Shaping a nanobody against an AHH domain-containing protein

How does a binder grip a surface that is partly oily and partly polar? The site on this AHH domain-containing protein from the Chryseobacterium group is mostly helical, and it mixes methionine and tyrosine with amides and lysines. A nanobody must cover the nonpolar parts while leaving the polar groups with partners or water. All structures and binding effects here are computed predictions, not measurements.

Target: MLKGDLRQAHHIIPWELYDNPVVQKASLSSNAFHMNEAINGIPLNNVQHYGSHANYNARIEQYLNNWNAANPNATPDQAYNYAMYIIQKAKTAIQNNPTIKINDLIF

Starting nanobody: QVQLQESGGGLVQPGGSLRLSCAASGSISSYDFLGWYRQPPGKQREWVATIDDDDKITYADSVKGRFAISRDNAKNTVYLQMNDLKPEDTAVYYCNAISPKSNSWGQGTQVTVSS

Numbering runs sequentially along each chain rather than by an antibody scheme. Every replacement is in the nanobody and is compared with the parent sequence, the best design so far.

1. In CDR2, Thr58 rests against target Thr92 and Gln95, while Ser99 in CDR3 only grazes target Tyr85. Is there any binding benefit from Thr58Tyr with Ser99Asn? Prediction: no benefit, no harm. Tyr58 meets target Thr92 and Asn96, Asn99 still only grazes Tyr85, and binder Thr50 stops packing against target Gln88. Gains and losses may cancel, and the parent sequence stays.

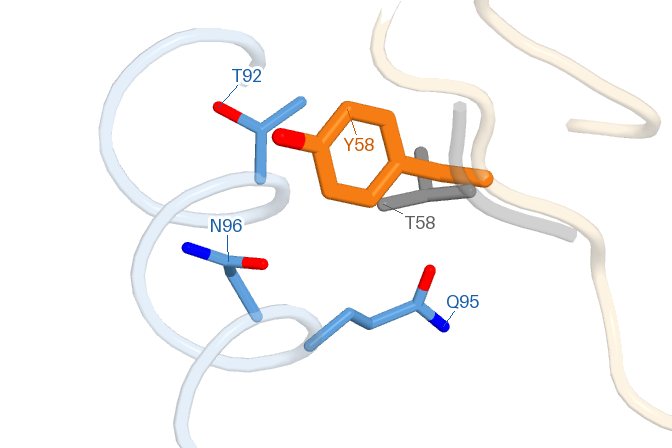
Thr58Tyr near target Thr92, Gln95 and Asn96, with the old side chain gray, the new one orange and target residues blue. Throughout, dashed lines are the polar contacts of just the one model drawn; a bond that most other predictions lack is treated as absent in the text.

2. Thr50 in CDR2 touches and hydrogen-bonds to target Gln88, and Thr58 lies on target Thr92 and Gln95. Does Thr50Tyr with Thr58Arg retain, exceed or fall short of the parent's binding? Prediction: it falls far short. No reliable pose emerges. Two much larger side chains may crowd the helix, though neither can be blamed individually.

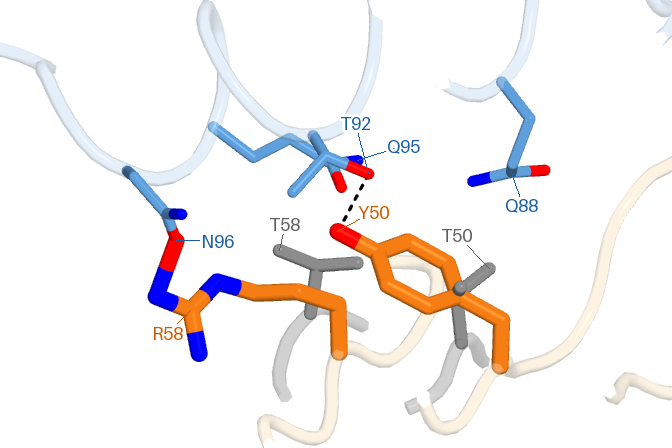
Thr50Tyr and Thr58Arg near target Gln88, Thr92, Gln95 and Asn96.

3. Ile98 in CDR3 sits against target Met84 and Tyr85. Would you expect Ile98Leu to help the nanobody engage? Prediction: no, engagement seems unaffected. Leucine keeps Tyr85 but exchanges Met84 for target Gln88. Moving the branch point apparently shifts the nonpolar contact without improving it, so Ile98 remains.

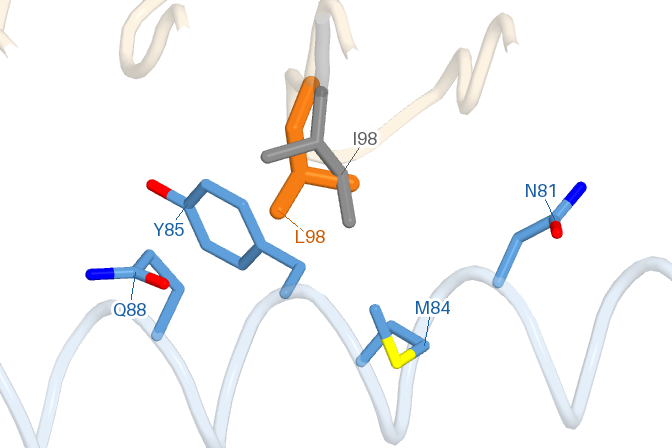
Ile98Leu near target Asn81, Met84, Tyr85 and Gln88.

4. Ser99 makes only glancing contact with target Tyr85. What happens to binding with Ser99Ala? Prediction: it likely goes down. The placement of the nanobody becomes uncertain, which so small a contact does not explain. Perhaps a polar group here, present in both serine and asparagine, helps shape CDR3.

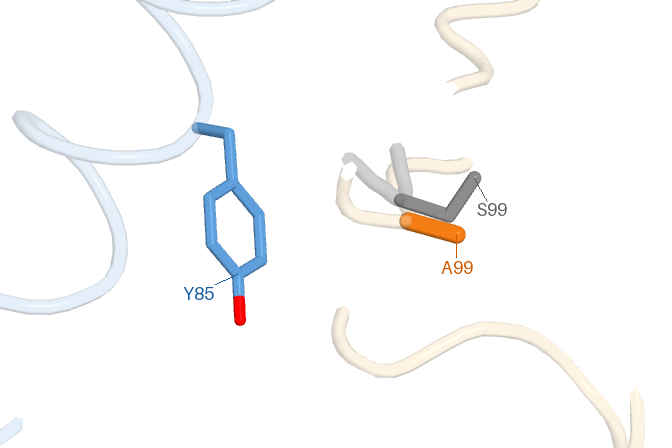
Ser99Ala beside target Tyr85.

5. Asp32 in CDR1 lies against target Tyr85 and hydrogen-bonds to it. Is Asp32Tyr an upgrade? Prediction: no, a large downgrade. The complex has no dependable arrangement. A short carboxylate is a good acceptor for a tyrosine hydroxyl, and a bulky ring probably cannot reproduce that pairing.

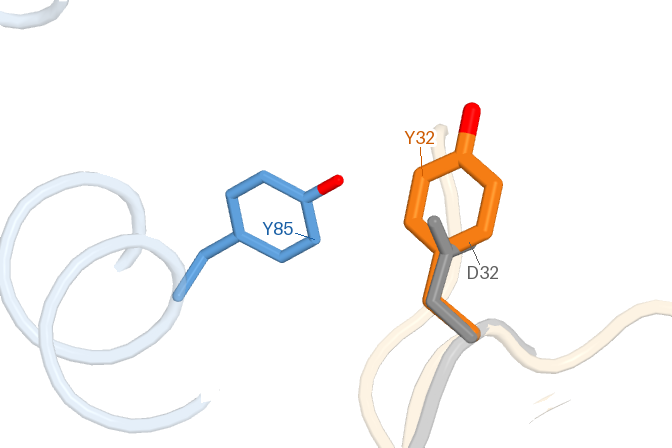
Asp32Tyr laid onto the parent's pose, beside target Tyr85.

6. Phe33 in CDR1 spans target Tyr85, Gln88, Lys89 and Thr92, while Asn103 in CDR3 touches and hydrogen-bonds to target Asn81. Does binding benefit from Phe33Gln with Asn103Phe? Prediction: no, the pair is a serious liability. The binding mode is unresolved. Losing a broad aromatic surface at one position or a polar partner at the other could each be responsible.

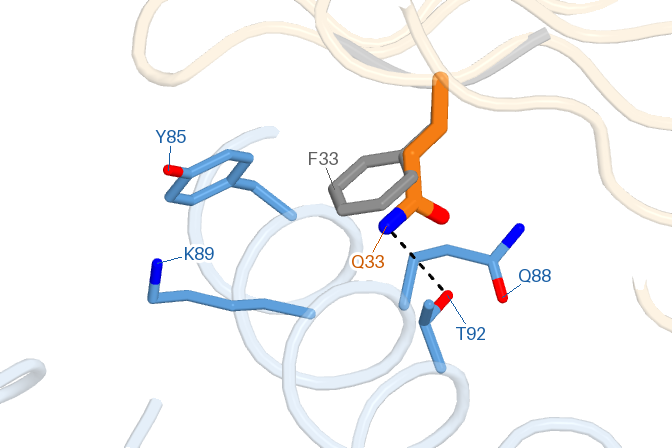
Phe33Gln near target Tyr85, Gln88, Lys89 and Thr92.

7. Pro100 in CDR3 leans on target Tyr85. Does Pro100Trp match, exceed or fall short of the parent sequence? Prediction: it falls well short. The nanobody finds no convincing position. Proline offers a compact nonpolar ring and restrains the backbone, so tryptophan may both crowd the contact and loosen the loop.

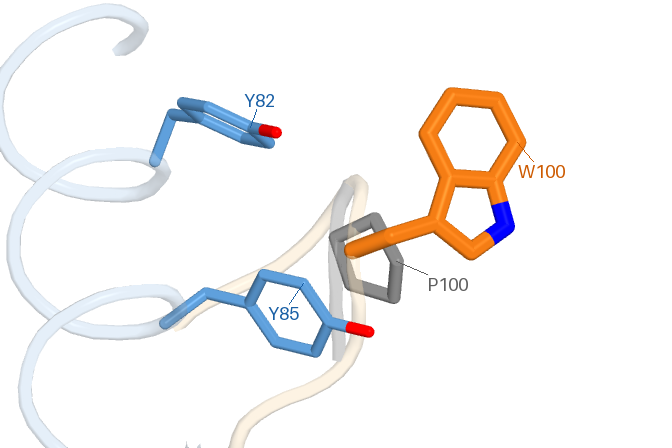
Pro100Trp near target Tyr82 and Tyr85.

8. Thr58 still contacts target Thr92 and Gln95. Would you expect Thr58Tyr alone to help engagement? Prediction: no, it should hinder it greatly. No trustworthy pose results. The same tyrosine is tolerated alongside Ser99Asn in design 1, which suggests that its effect depends on CDR3, although the contacts do not show how.

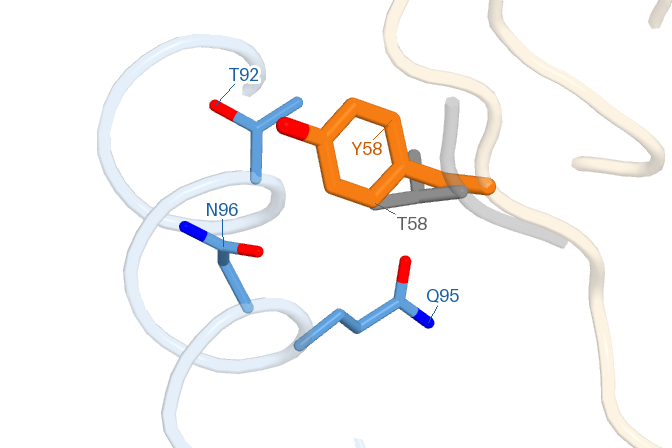
Thr58Tyr near target Thr92, Gln95 and Asn96.

9. Asp32 supplies both packing and a hydrogen bond to target Tyr85. What happens to binding with Asp32Leu? Prediction: it likely drops sharply. The docking is again uncertain. Leucine is much closer to aspartate in shape than tyrosine is, yet it fares poorly too, suggesting that the carboxylate itself matters.

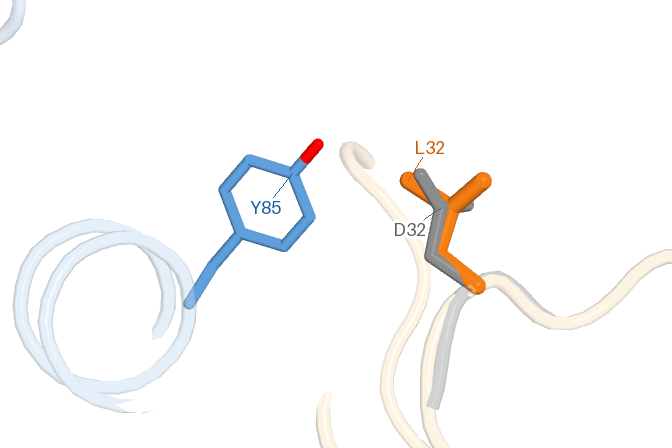
Asp32Leu laid onto the parent's pose, beside target Tyr85.

10. Phe33 covers target Tyr85, Gln88, Lys89 and Thr92. Is Phe33Leu an upgrade? Prediction: no, a major downgrade. The complex cannot be placed with confidence. Being nonpolar is apparently not enough here: leucine, like glutamine in design 6, lacks the flat ring that bridges these turns of the helix.

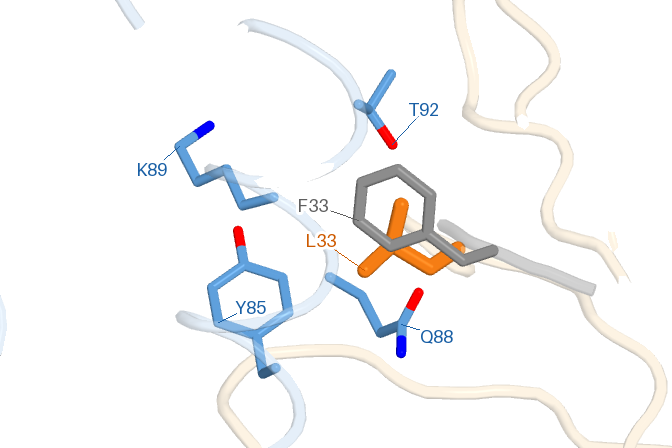
Phe33Leu near target Tyr85, Gln88, Lys89 and Thr92.

11. Thr50 hydrogen-bonds to and packs against target Gln88, and Ile98 contacts target Met84 and Tyr85. Is there any benefit from Thr50Ile with Ile98Thr? Prediction: none, the pair is a liability. Its pose is doubtful. The exchange takes a hydroxyl away from an amide partner and puts one beside a nonpolar patch, and either change could carry the cost.

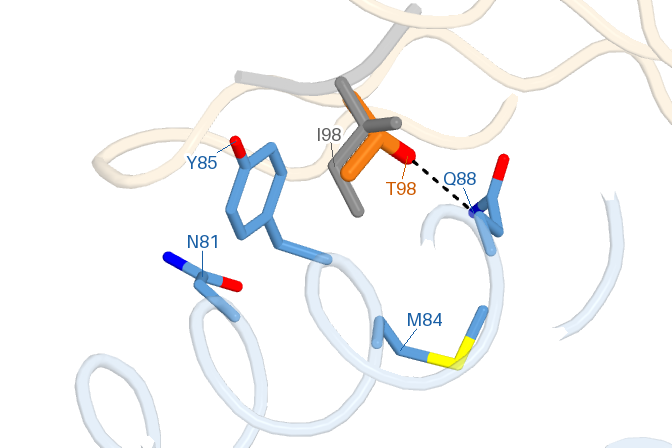
Ile98Thr near target Asn81, Met84, Tyr85 and Gln88.

12. Ile98 touches target Met84 and Tyr85, and Asn103 pairs with target Asn81. Does Ile98Met with Asn103Gln retain, exceed or fall short of the parent's binding? Prediction: it far exceeds it. Met98 reaches target Met84, Tyr85 and Gln88 together, while Gln103 packs against Asn81 and hydrogen-bonds to its backbone. In the framework, Gln44 gains contact with target Glu37 and Arg45 with target Ile39, though Asp61 comes near the like-charged target Asp5. Longer, flexible side chains of similar chemistry may seat the nanobody better, but neither replacement is tested alone. This design becomes the parent sequence.

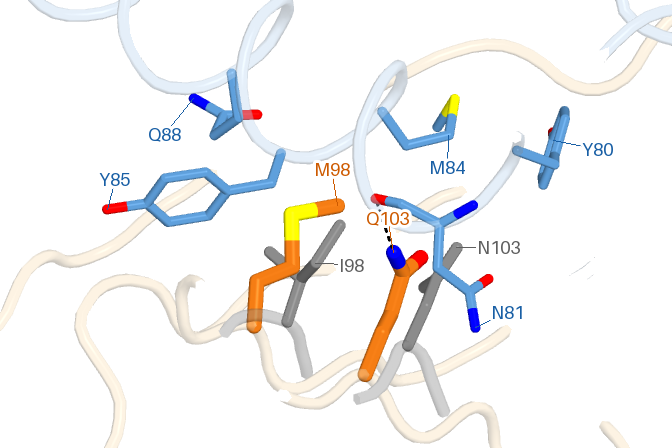
Ile98Met and Asn103Gln near target Tyr80, Asn81, Met84, Tyr85 and Gln88.

13. In this parent sequence, Thr58 packs only against target Gln95. Would you expect Thr58Tyr to help engagement here? Prediction: yes, it should help greatly. Tyr58 covers target Thr92, Gln95 and Asn96 and hydrogen-bonds to Asn96. Binder Trp105 gains a hydrogen bond to target Asn81, while Gln103 loses its own. Given designs 1 and 8, the altered CDR3 plausibly positions the nanobody so that the ring's reach becomes useful. Tyr58 joins Met98 and Gln103 in the parent sequence.

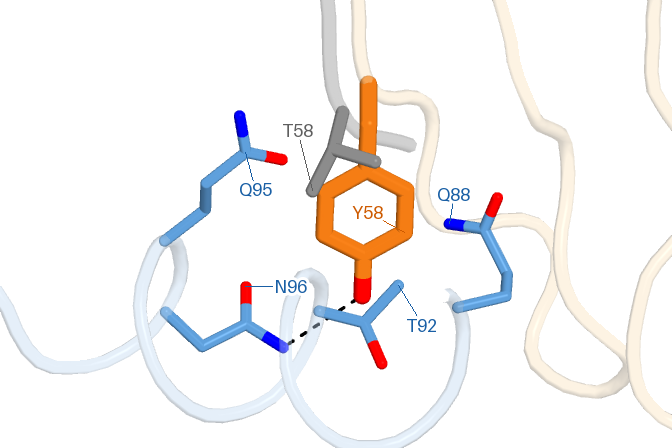
Thr58Tyr near target Gln88, Thr92, Gln95 and Asn96.

14. Asp32 keeps its packing and hydrogen bond with target Tyr85, and Lys56 in CDR2 hydrogen-bonds to target Asn96. What happens to binding with Asp32Tyr and Lys56Arg? Prediction: it likely falls steeply. No credible pose is found. Design 5 makes the loss of Asp32 the likelier cause, leaving the effect of Arg56 unknown.

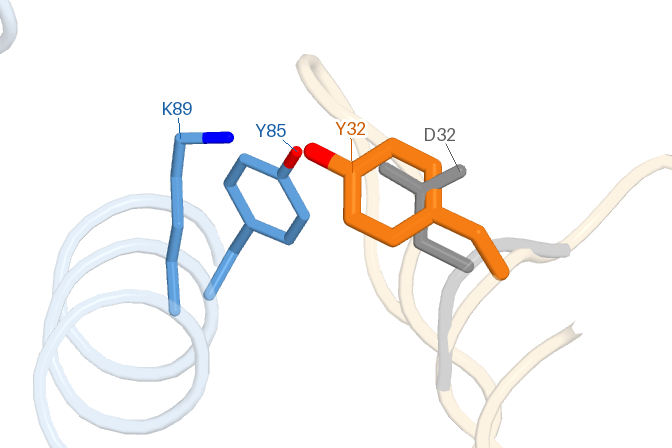
Asp32Tyr laid onto the parent's pose, near target Tyr85 and Lys89.

15. Tyr59 in CDR2 just brushes target Gln95. Is Tyr59Pro an upgrade? Prediction: no, more of a sidegrade. Proline makes no persistent target contact, while binder Lys56 gains packing against target Asn96. Position 59 seems peripheral to the interface, and the parent sequence keeps its tyrosine.

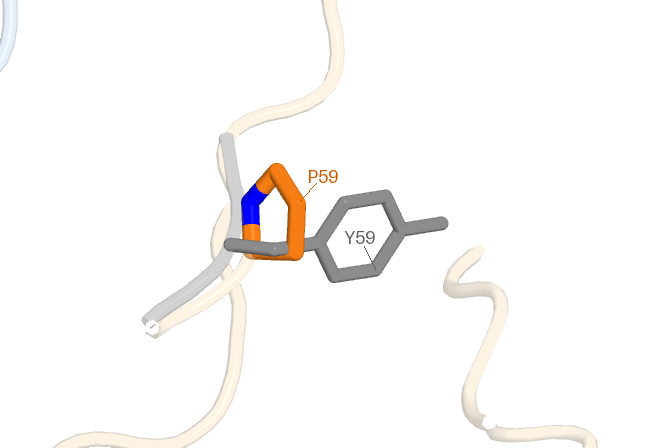
Tyr59Pro, with no target residue close enough to be drawn.

16. Tyr58 lies across target Thr92, Gln95 and Asn96 and hydrogen-bonds to Asn96. Is there any benefit from Tyr58Arg? Prediction: none, it is a severe liability. The pose becomes unreliable, as it does with Arg58 in design 2. Arginine has length and hydrogen-bond donors, but a flexible, charged chain probably covers this uncharged patch less well than a ring.

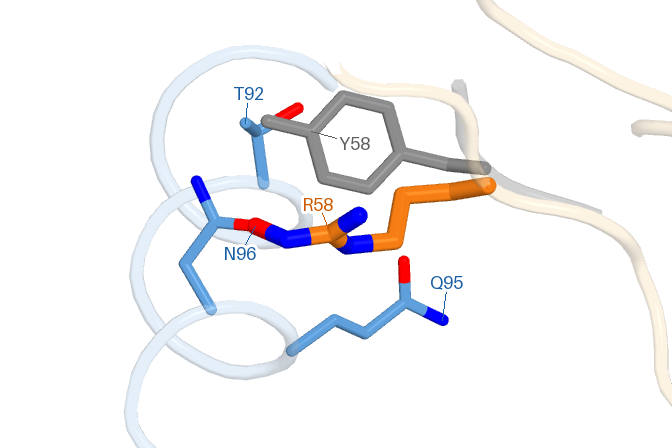
Tyr58Arg near target Thr92, Gln95 and Asn96.

The best overall is design 13, carrying Thr58Tyr, Ile98Met and Asn103Gln. Its modelled interface is confident, and it is predicted to bind far better than the starting nanobody.

Final nanobody: QVQLQESGGGLVQPGGSLRLSCAASGSISSYDFLGWYRQPPGKQREWVATIDDDDKIYYADSVKGRFAISRDNAKNTVYLQMNDLKPEDTAVYYCNAMSPKSQSWGQGTQVTVSS

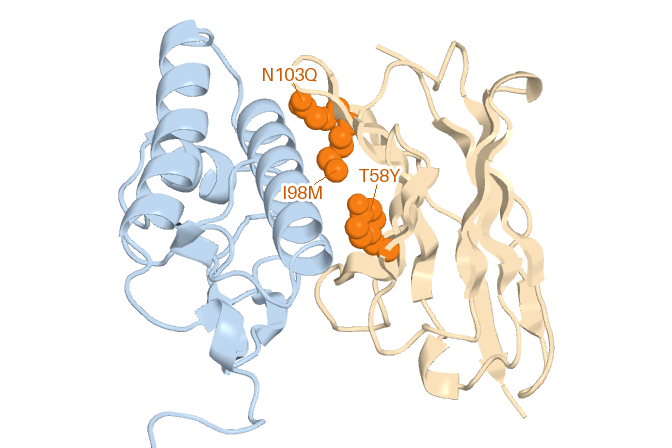
The final complex, with the target pale blue, the nanobody pale orange and side chains that differ from the start as orange spheres.

What does this target want? The predictions favor a binder that surrounds target Tyr85 with a carboxylate at position 32, an aromatic ring at 33, a flexible nonpolar chain at 98 and proline at 100. Binder Thr50 and Tyr37 supply hydroxyl partners for target Gln88, while Gln103 and Trp105 meet target Asn81. Farther along the helix, Tyr58 and Lys56 hydrogen-bond to target Asn96, with the tyrosine favored only in the presence of Met98 and Gln103. The framework adds Trp47 against target Lys91 and a salt bridge from Asp61 to target Arg7.

The predictions argue against giving up Asp32 or Phe33, and against arginine at 58, alanine at 99 or tryptophan at 100. Replacing Thr50 also looks risky, though it is only tried in pairs. They favor keeping each polar partner in place, extending reach with similar chemistry, and judging each replacement in the sequence that will carry it.